Substitutions in a minibinder against a uracil-DNA glycosylase

A methionine lay at the centre of the binding site, on a strand of the target within reach of both of the binder's contacting helices. Prolines and aromatic residues surrounded it, with charged side chains toward the edges. The target was a uracil-DNA glycosylase from Micrococcaceae, possibly a single domain of it, and the binder was an 80-residue miniprotein.

Target sequence: MHSVDECRIVSLFSNTGEASPRGYVWAGDDAAATRLLGLQYQLGLRPEWIMPWNAYPWFTPGEANGKLTPEQLHAGLKPLLTFLKTVPRVSAIVAHGTEANRLAQMLLKTDNPLIWRRGLKVYKARALHGRAFAGSKERQTEWLIEMGRAYADAMARAGLQAGRA

Starting binder: MKQEVLAQIKSFKDFFENALENAKKEGNKELVKYIIRQFKVQIKIMKKLAKDYGMEKELEEVKKEYFAKVKEAKKYLKKR

Predicted structure:
Amino acid sequence: MHSVDECRIVSLFSNTGEASPRGYVWAGDDAAATRLLGLQYQLGLRPEWIMPWNAYPWFTPGEANGKLTPEQLHAGLKPLLTFLKTVPRVSAIVAHGTEANRLAQMLLKTDNPLIWRRGLKVYKARALHGRAFAGSKERQTEWLIEMGRAYADAMARAGLQAGRA
Amino acid sequence: MKQEVLAQIKSFKDFFENALENAKKEGNKELVKYIIRQFKVQIKIMKKLAKDYGMEKELEEVKKEYFAKVKEAKKYLKKR
Repeated sequence: MHSVDECRIVSLFSNTGEASPRGYVWAGDDAAATRLLGLQYQLGLRPEWIMPWNAYPWFTPGEANGKLTPEQLHAGLKPLLTFLKTVPRVSAIVAHGTEANRLAQMLLKTDNPLIWRRGLKVYKARALHGRAFAGSKERQTEWLIEMGRAYADAMARAGLQAGRA
Repeated sequence: MKQEVLAQIKSFKDFFENALENAKKEGNKELVKYIIRQFKVQIKIMKKLAKDYGMEKELEEVKKEYFAKVKEAKKYLKKR
């Protein structure tokens, strides 16, 4: 089976300026990336099922304050559509954070047969960068539980069964 | 479109390198194995995308750096 045919879920991130100049969890604070991958492992998500993607994969200057303009979001739309053609069996997106969710919602509105024929669904999850997890340990636990639920819902949407450890 | 694809290829590399380094620091060998598998699968997917956009050369540069990291991680897994 080709790897592109096994992919079912896209983990959609945003480029939130200085917190994530590489378009995902910042290298100097990578606990969030490890946290996500550990969660996916614990849920039994096989590596073949998931591909990460960035809404806007460039550094955004500090003036953006973590937000993307409509033009920046639009610039991310066509690459995401093209990527979804490359992975034709993706039926779920887990959108990490407000900006990733905005792009995902724009995608759902494109009236594109490649989107509705799959029954593509979007599940919102918390952003992974450090300030997104700034809170008490109980709040952090709640956010991780909600993130795990989003991935479990995405697995169910995609018809995936948890693998054994 | 090429510029967007190139940026994704580069960010993919940085994401997995950082996650791999942290999993090694935590001594989590099972997560290291998971990350290695994920990297190999993601490279295969990115190969298809790179071919469609004429980015094979840029992907090969990224693959060289990844292969070095994967080799180090495999040596780490065999220790102790």

All structures and binding changes described here were computed, and none was measured. Each candidate carried one substitution and was compared with the parent, the best design up to that point.

The first candidate had glutamate in place of Asn18, and predicted binding was essentially unchanged. On the binder's first helix, the asparagine had rested against target Ala27. The glutamate reached Ala33 and formed a salt bridge with Arg22 instead. Exposed charge pairs often yield little because both partners must shed water, which may explain the result. The parent was kept.

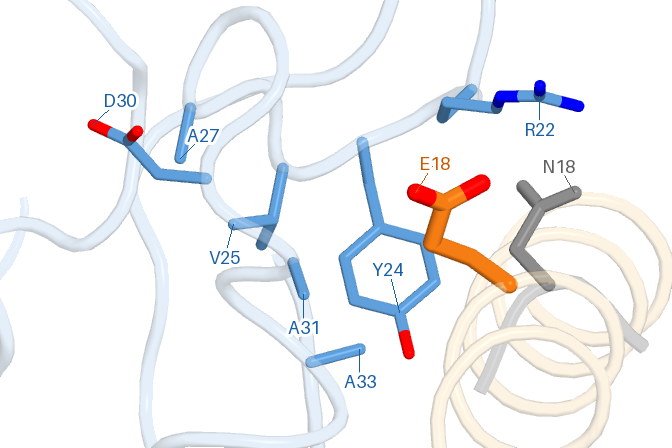
Glutamate in place of binder Asn18 near target Arg22, Ala27 and Ala33, with the old side chain gray, the new one orange and target residues blue. Throughout, dashed lines are the polar contacts of just the one model drawn; some don't hold up in repeat predictions, and the text doesn't count them.

With glutamate in place of Tyr34, on the second helix, predicted affinity was far lower. The tyrosine had lain against target Gln40, Tyr41 and Pro47 and made a hydrogen bond to the backbone of Leu45. Glutamate retained only the Tyr41 contact. The first helix also shifted, gaining contact with target Trp26 while binder Gln8 lost a hydrogen bond to Asn54. A shorter, charged side chain probably could replace neither the ring's broad surface nor the reach of its hydroxyl. Tyr34 stayed.

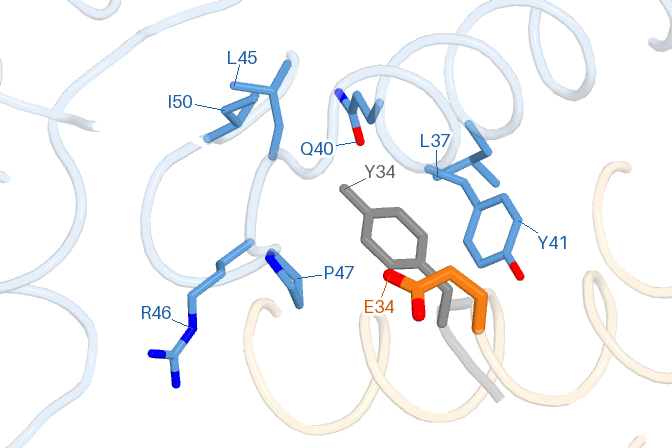
Glutamate in place of binder Tyr34, with target Gln40, Tyr41, Leu45 and Pro47.

Glutamate in place of Val41, further along the second helix, scored above the parent. Valine had touched target Pro47 and Glu48; glutamate kept both contacts and added a hydrogen bond to Ser3. Elsewhere, binder Ala19 and Asn22 gained hydrogen bonds to target Thr34 and Asp30. These gains apparently outweighed the cost of bringing a negative charge close to the target's Glu6 and Glu48. This candidate became the parent.

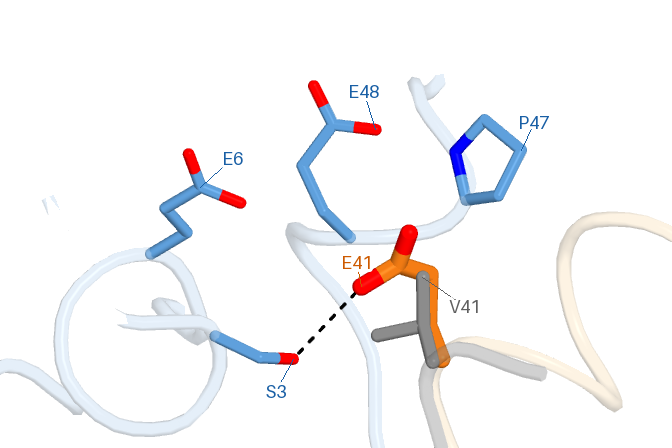
Glutamate in place of binder Val41, with target Ser3, Glu6, Pro47 and Glu48.

Leucine in place of the new Glu41 was disfavored by the calculation. It removed the clash of like charges, and binder Arg37 formed a salt bridge with target Glu48. However, leucine touched only Glu48, giving up Pro47 and the bond to Ser3, and the bond between binder Ala19 and target Thr34 also went. Since glutamate had outscored both valine and leucine, the position seemed to reward a side chain able to bond to the serine. Glu41 was retained.

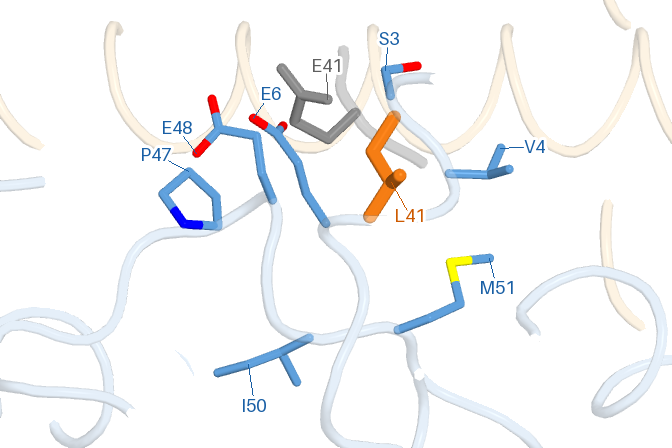
Leucine in place of binder Glu41, with target Ser3, Glu6, Pro47 and Glu48.

Glutamate in place of Asp14 left predicted affinity about where it was. The aspartate, on the first helix, had touched target Tyr24. One carbon longer, glutamate kept that contact and reached Arg22 to form a salt bridge. As at position 18, pairing with this loop arginine brought no clear return, and the parent stood.

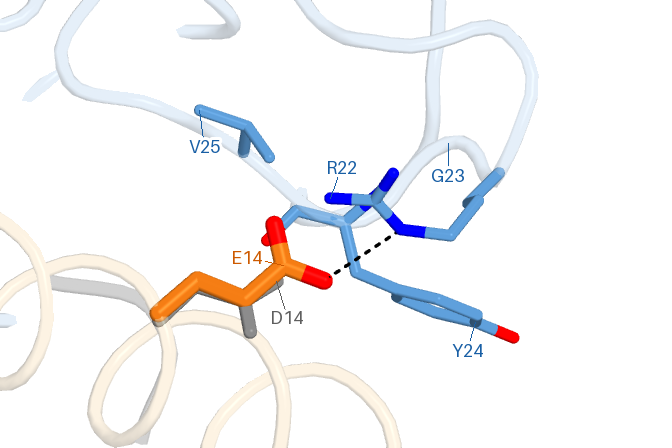
Glutamate in place of binder Asp14, with target Arg22 and Tyr24.

A candidate with glutamine in place of Ala7 scored level with the parent. Both side chains lay against Pro57 and Trp58 in a target loop, and glutamine added a hydrogen bond to the proline's backbone. Fixing a flexible side chain in position may have cost about as much as the bond supplied. The alanine was kept.

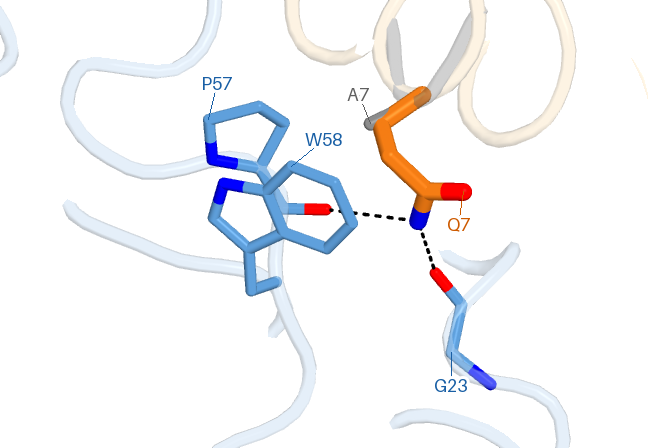
Glutamine in place of binder Ala7, with target Pro57 and Trp58.

For glutamine in place of Glu4, the calculation showed no real preference. Near the start of the first helix, either residue touched target Pro57, Trp58 and Pro79. The two are almost identical in shape, so the contact probably depended more on their carbon chains than on charge. The substitution was not carried forward.

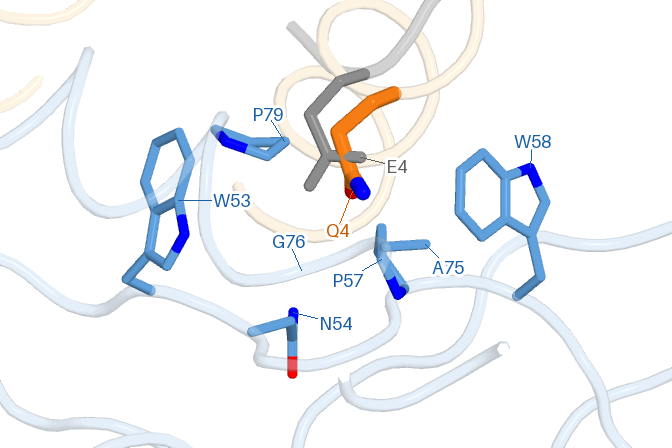
Glutamine in place of binder Glu4, with target Pro57, Trp58 and Pro79.

With isoleucine in place of Phe12, predicted binding was improved. The phenylalanine had extended from the first helix across Met51, Pro52 and Trp53 on the target's central strand. Isoleucine touched only Pro52, while binder Gln38 gained a contact with target Ile50. The lost contacts do not explain the gain, although a smaller hydrophobic residue may have let the helices settle more comfortably against the strand. Ile12 joined Glu41 in the new parent.

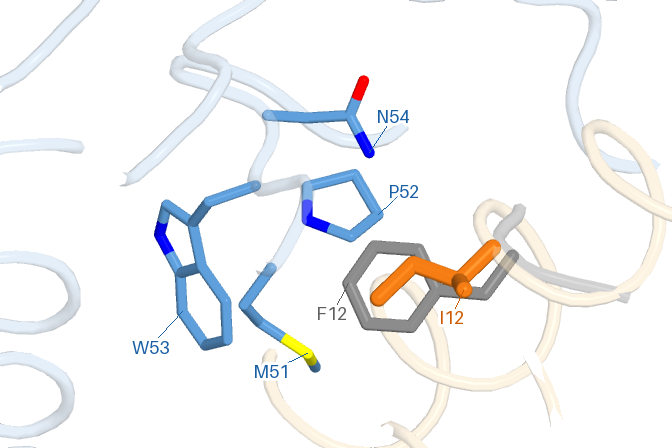
Isoleucine in place of binder Phe12, with target Met51, Pro52 and Trp53.

Glutamate in place of Arg37 made little difference to predicted affinity. In the starting design this second-helix arginine had paired with target Glu48, but in the current parent it touched only Pro47, as did the glutamate. With no salt bridge left to break, the sign of the charge seemed unimportant. The parent remained as it was.

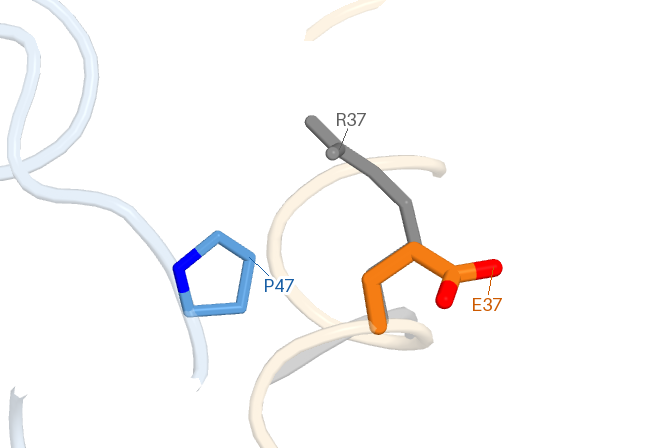
Glutamate in place of binder Arg37, with target Pro47.

Valine in place of Ile45 scored much the same as the parent. From the second helix, isoleucine had reached into a hydrophobic patch formed by target Val4, Cys7, Met51 and Val87. Valine, one carbon smaller, lost only Cys7, which suggests that the rest of the patch supplied most of the benefit. Ile45 was left in place.

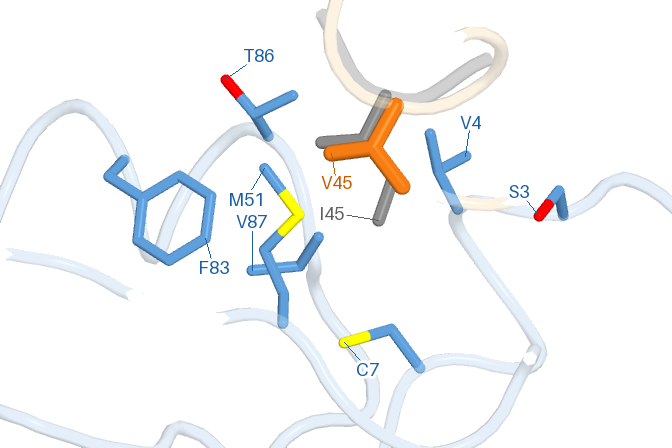
Valine in place of binder Ile45, with target Val4, Cys7, Met51 and Val87.

Predicted binding was about the same with valine in place of the neighbouring Lys44. The lysine had leaned on target Ser3 without a hydrogen bond, and valine did likewise. Neither the lysine's length nor its charge appeared to contribute much, and the parent was kept.

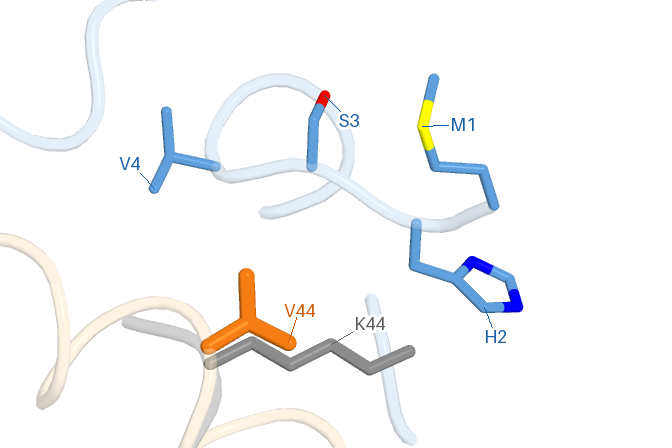
Valine in place of binder Lys44, with target Ser3 and Val4.

Arginine in place of Gln3 was neither favored nor disfavored. At the beginning of the first helix, both residues only grazed target Trp58. Arginine can stack on an aromatic ring, but here it was probably too far away to do so. The substitution was dropped.

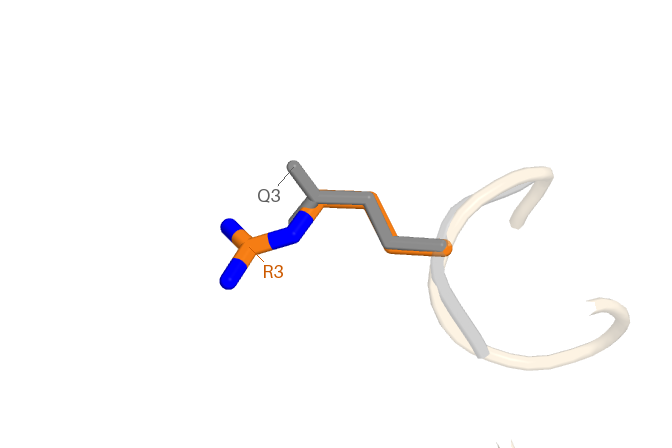
Arginine in place of binder Gln3, with no target residue close enough to be drawn.

Glutamine in place of Asn18 left predicted binding effectively unchanged. In this parent, the asparagine merely brushed target Arg22, Asp30, Ala33 and Thr34. The longer glutamine settled against Trp26 and Asp30, and binder Ser11 gained a hydrogen bond to the backbone of target Val25. The contacts do not reveal why these additions went unrewarded. Asn18 stayed.

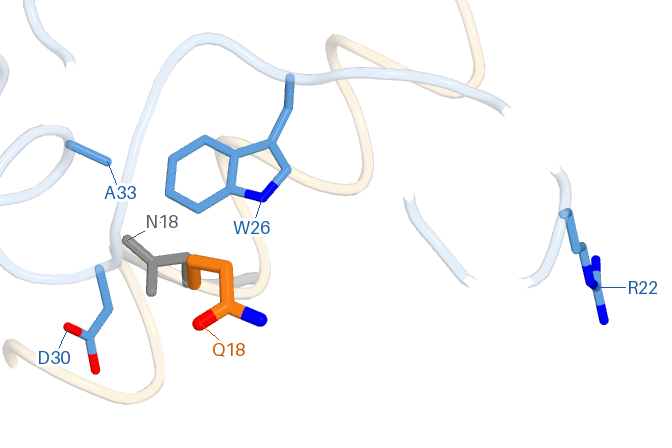
Glutamine in place of binder Asn18, with target Arg22, Trp26, Asp30 and Ala33.

With leucine in place of Glu30, the candidate scored on a par with the parent. Both residues, early in the second helix, rested on target Tyr41. Leucine might suit an aromatic neighbour, but it found no further partner, and the glutamate's carbon chain may already have served as well. The parent did not change.

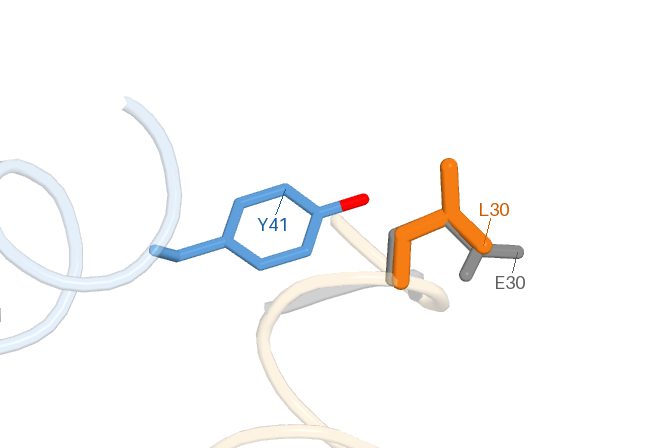
Leucine in place of binder Glu30, with target Tyr41.

Alanine in place of Asn18 had no clear effect on predicted affinity. Where asparagine had made only glancing contacts, alanine sat against target Asp30. Binder Phe16 gained contact with target Pro52, while binder Asn22 lost its hydrogen bond to the Asp30 backbone. Charged, polar and small residues had now fared alike at position 18, implying that little depended on it. The parent was retained.

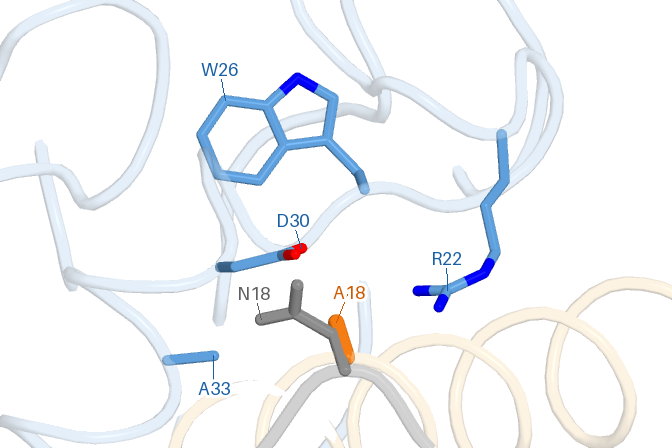
Alanine in place of binder Asn18, with target Trp26, Asp30 and Ala33.

Glycine in place of Gln8 scored below the parent. From the first helix, the glutamine had fitted against target Trp53, Asn54 and Pro57, with hydrogen bonds to both the side chain and the backbone of Asn54. Glycine lost those bonds and scarcely reached the target, and binder Gln42 also lost its bond to the backbone of target Ile50. The missing amide was a likely cause, though glycine's tendency to destabilize helices may have contributed. Gln8 was kept.

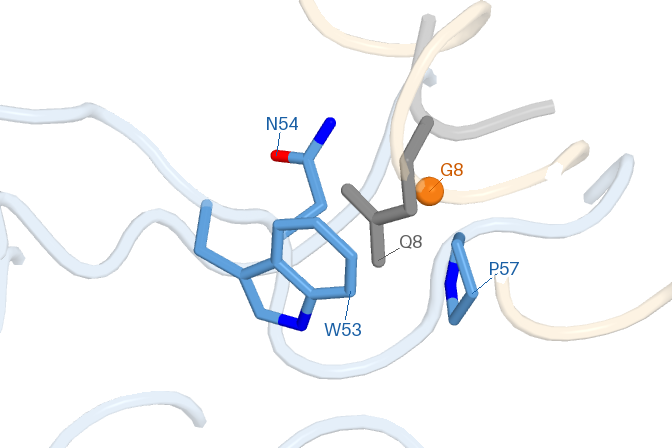
Glycine in place of binder Gln8, with target Trp53, Asn54 and Pro57.

With asparagine in place of Gln42, predicted affinity was higher. The glutamine, on the second helix, had bonded to the backbone of target Ile50 and touched Met51 and Pro52. Asparagine preserved the bond and the Met51 contact but withdrew from Pro52. Meanwhile binder Phe15 gained target Pro52 and Leu36, and binder Ile12 reached Trp53. The shorter amide may have made room for these hydrophobic residues to close in. The substitution was carried forward.

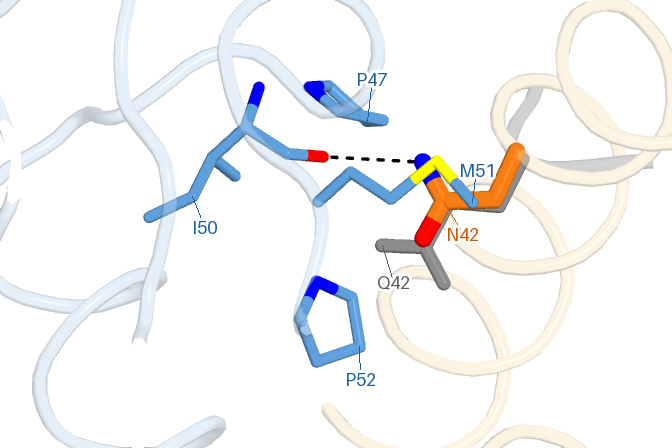
Asparagine in place of binder Gln42, with target Ile50, Met51 and Pro52.

That candidate was the best overall, combining isoleucine in place of Phe12, glutamate in place of Val41 and asparagine in place of Gln42. Its predicted affinity was far higher than that of the starting design, and its interface was modelled with confidence.

Final binder: MKQEVLAQIKSIKDFFENALENAKKEGNKELVKYIIRQFKENIKIMKKLAKDYGMEKELEEVKKEYFAKVKEAKKYLKKR

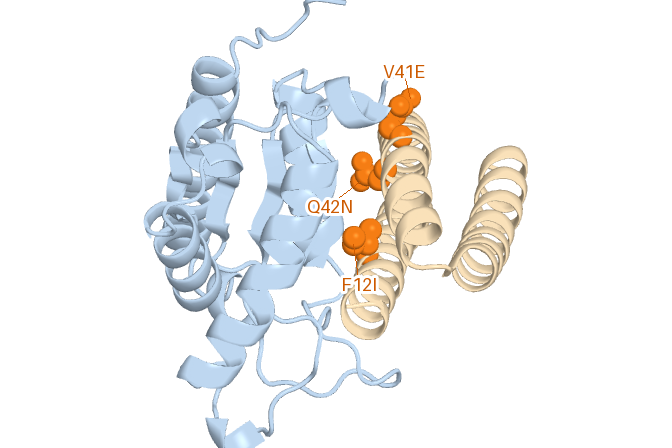
The final complex, with the target pale blue, the binder pale orange and the side chains that differ from the start shown as orange spheres.

Taken together, the predictions favored a binder with tyrosine at position 34, covering target Pro47 and bonding to the Leu45 backbone, and glutamine at position 8, bonding to target Asn54. At position 41 they favored glutamate, which reached target Ser3 despite the acidic neighbours. Against the central strand they preferred compact side chains: a hydrophobic isoleucine at 12 and a short amide at 42 that still bonded to the Ile50 backbone. Either isoleucine or valine at 45 suited the patch around target Met51. Binder Phe15 also made broad hydrophobic contact, although it was never varied.

The substitutions to avoid, according to the calculation, were glutamate at 34, glycine at 8 and valine or leucine at 41, along with a return to the larger residues at 12 and 42. Binder positions 3, 4, 7, 14, 18, 30, 37 and 44 tolerated the alternatives tried, and salt bridges to target Arg22 offered no clear predicted gain. The predictions appeared to favor a close fit at the centre, held by a few well-placed hydrogen bonds, over extra contacts around the rim.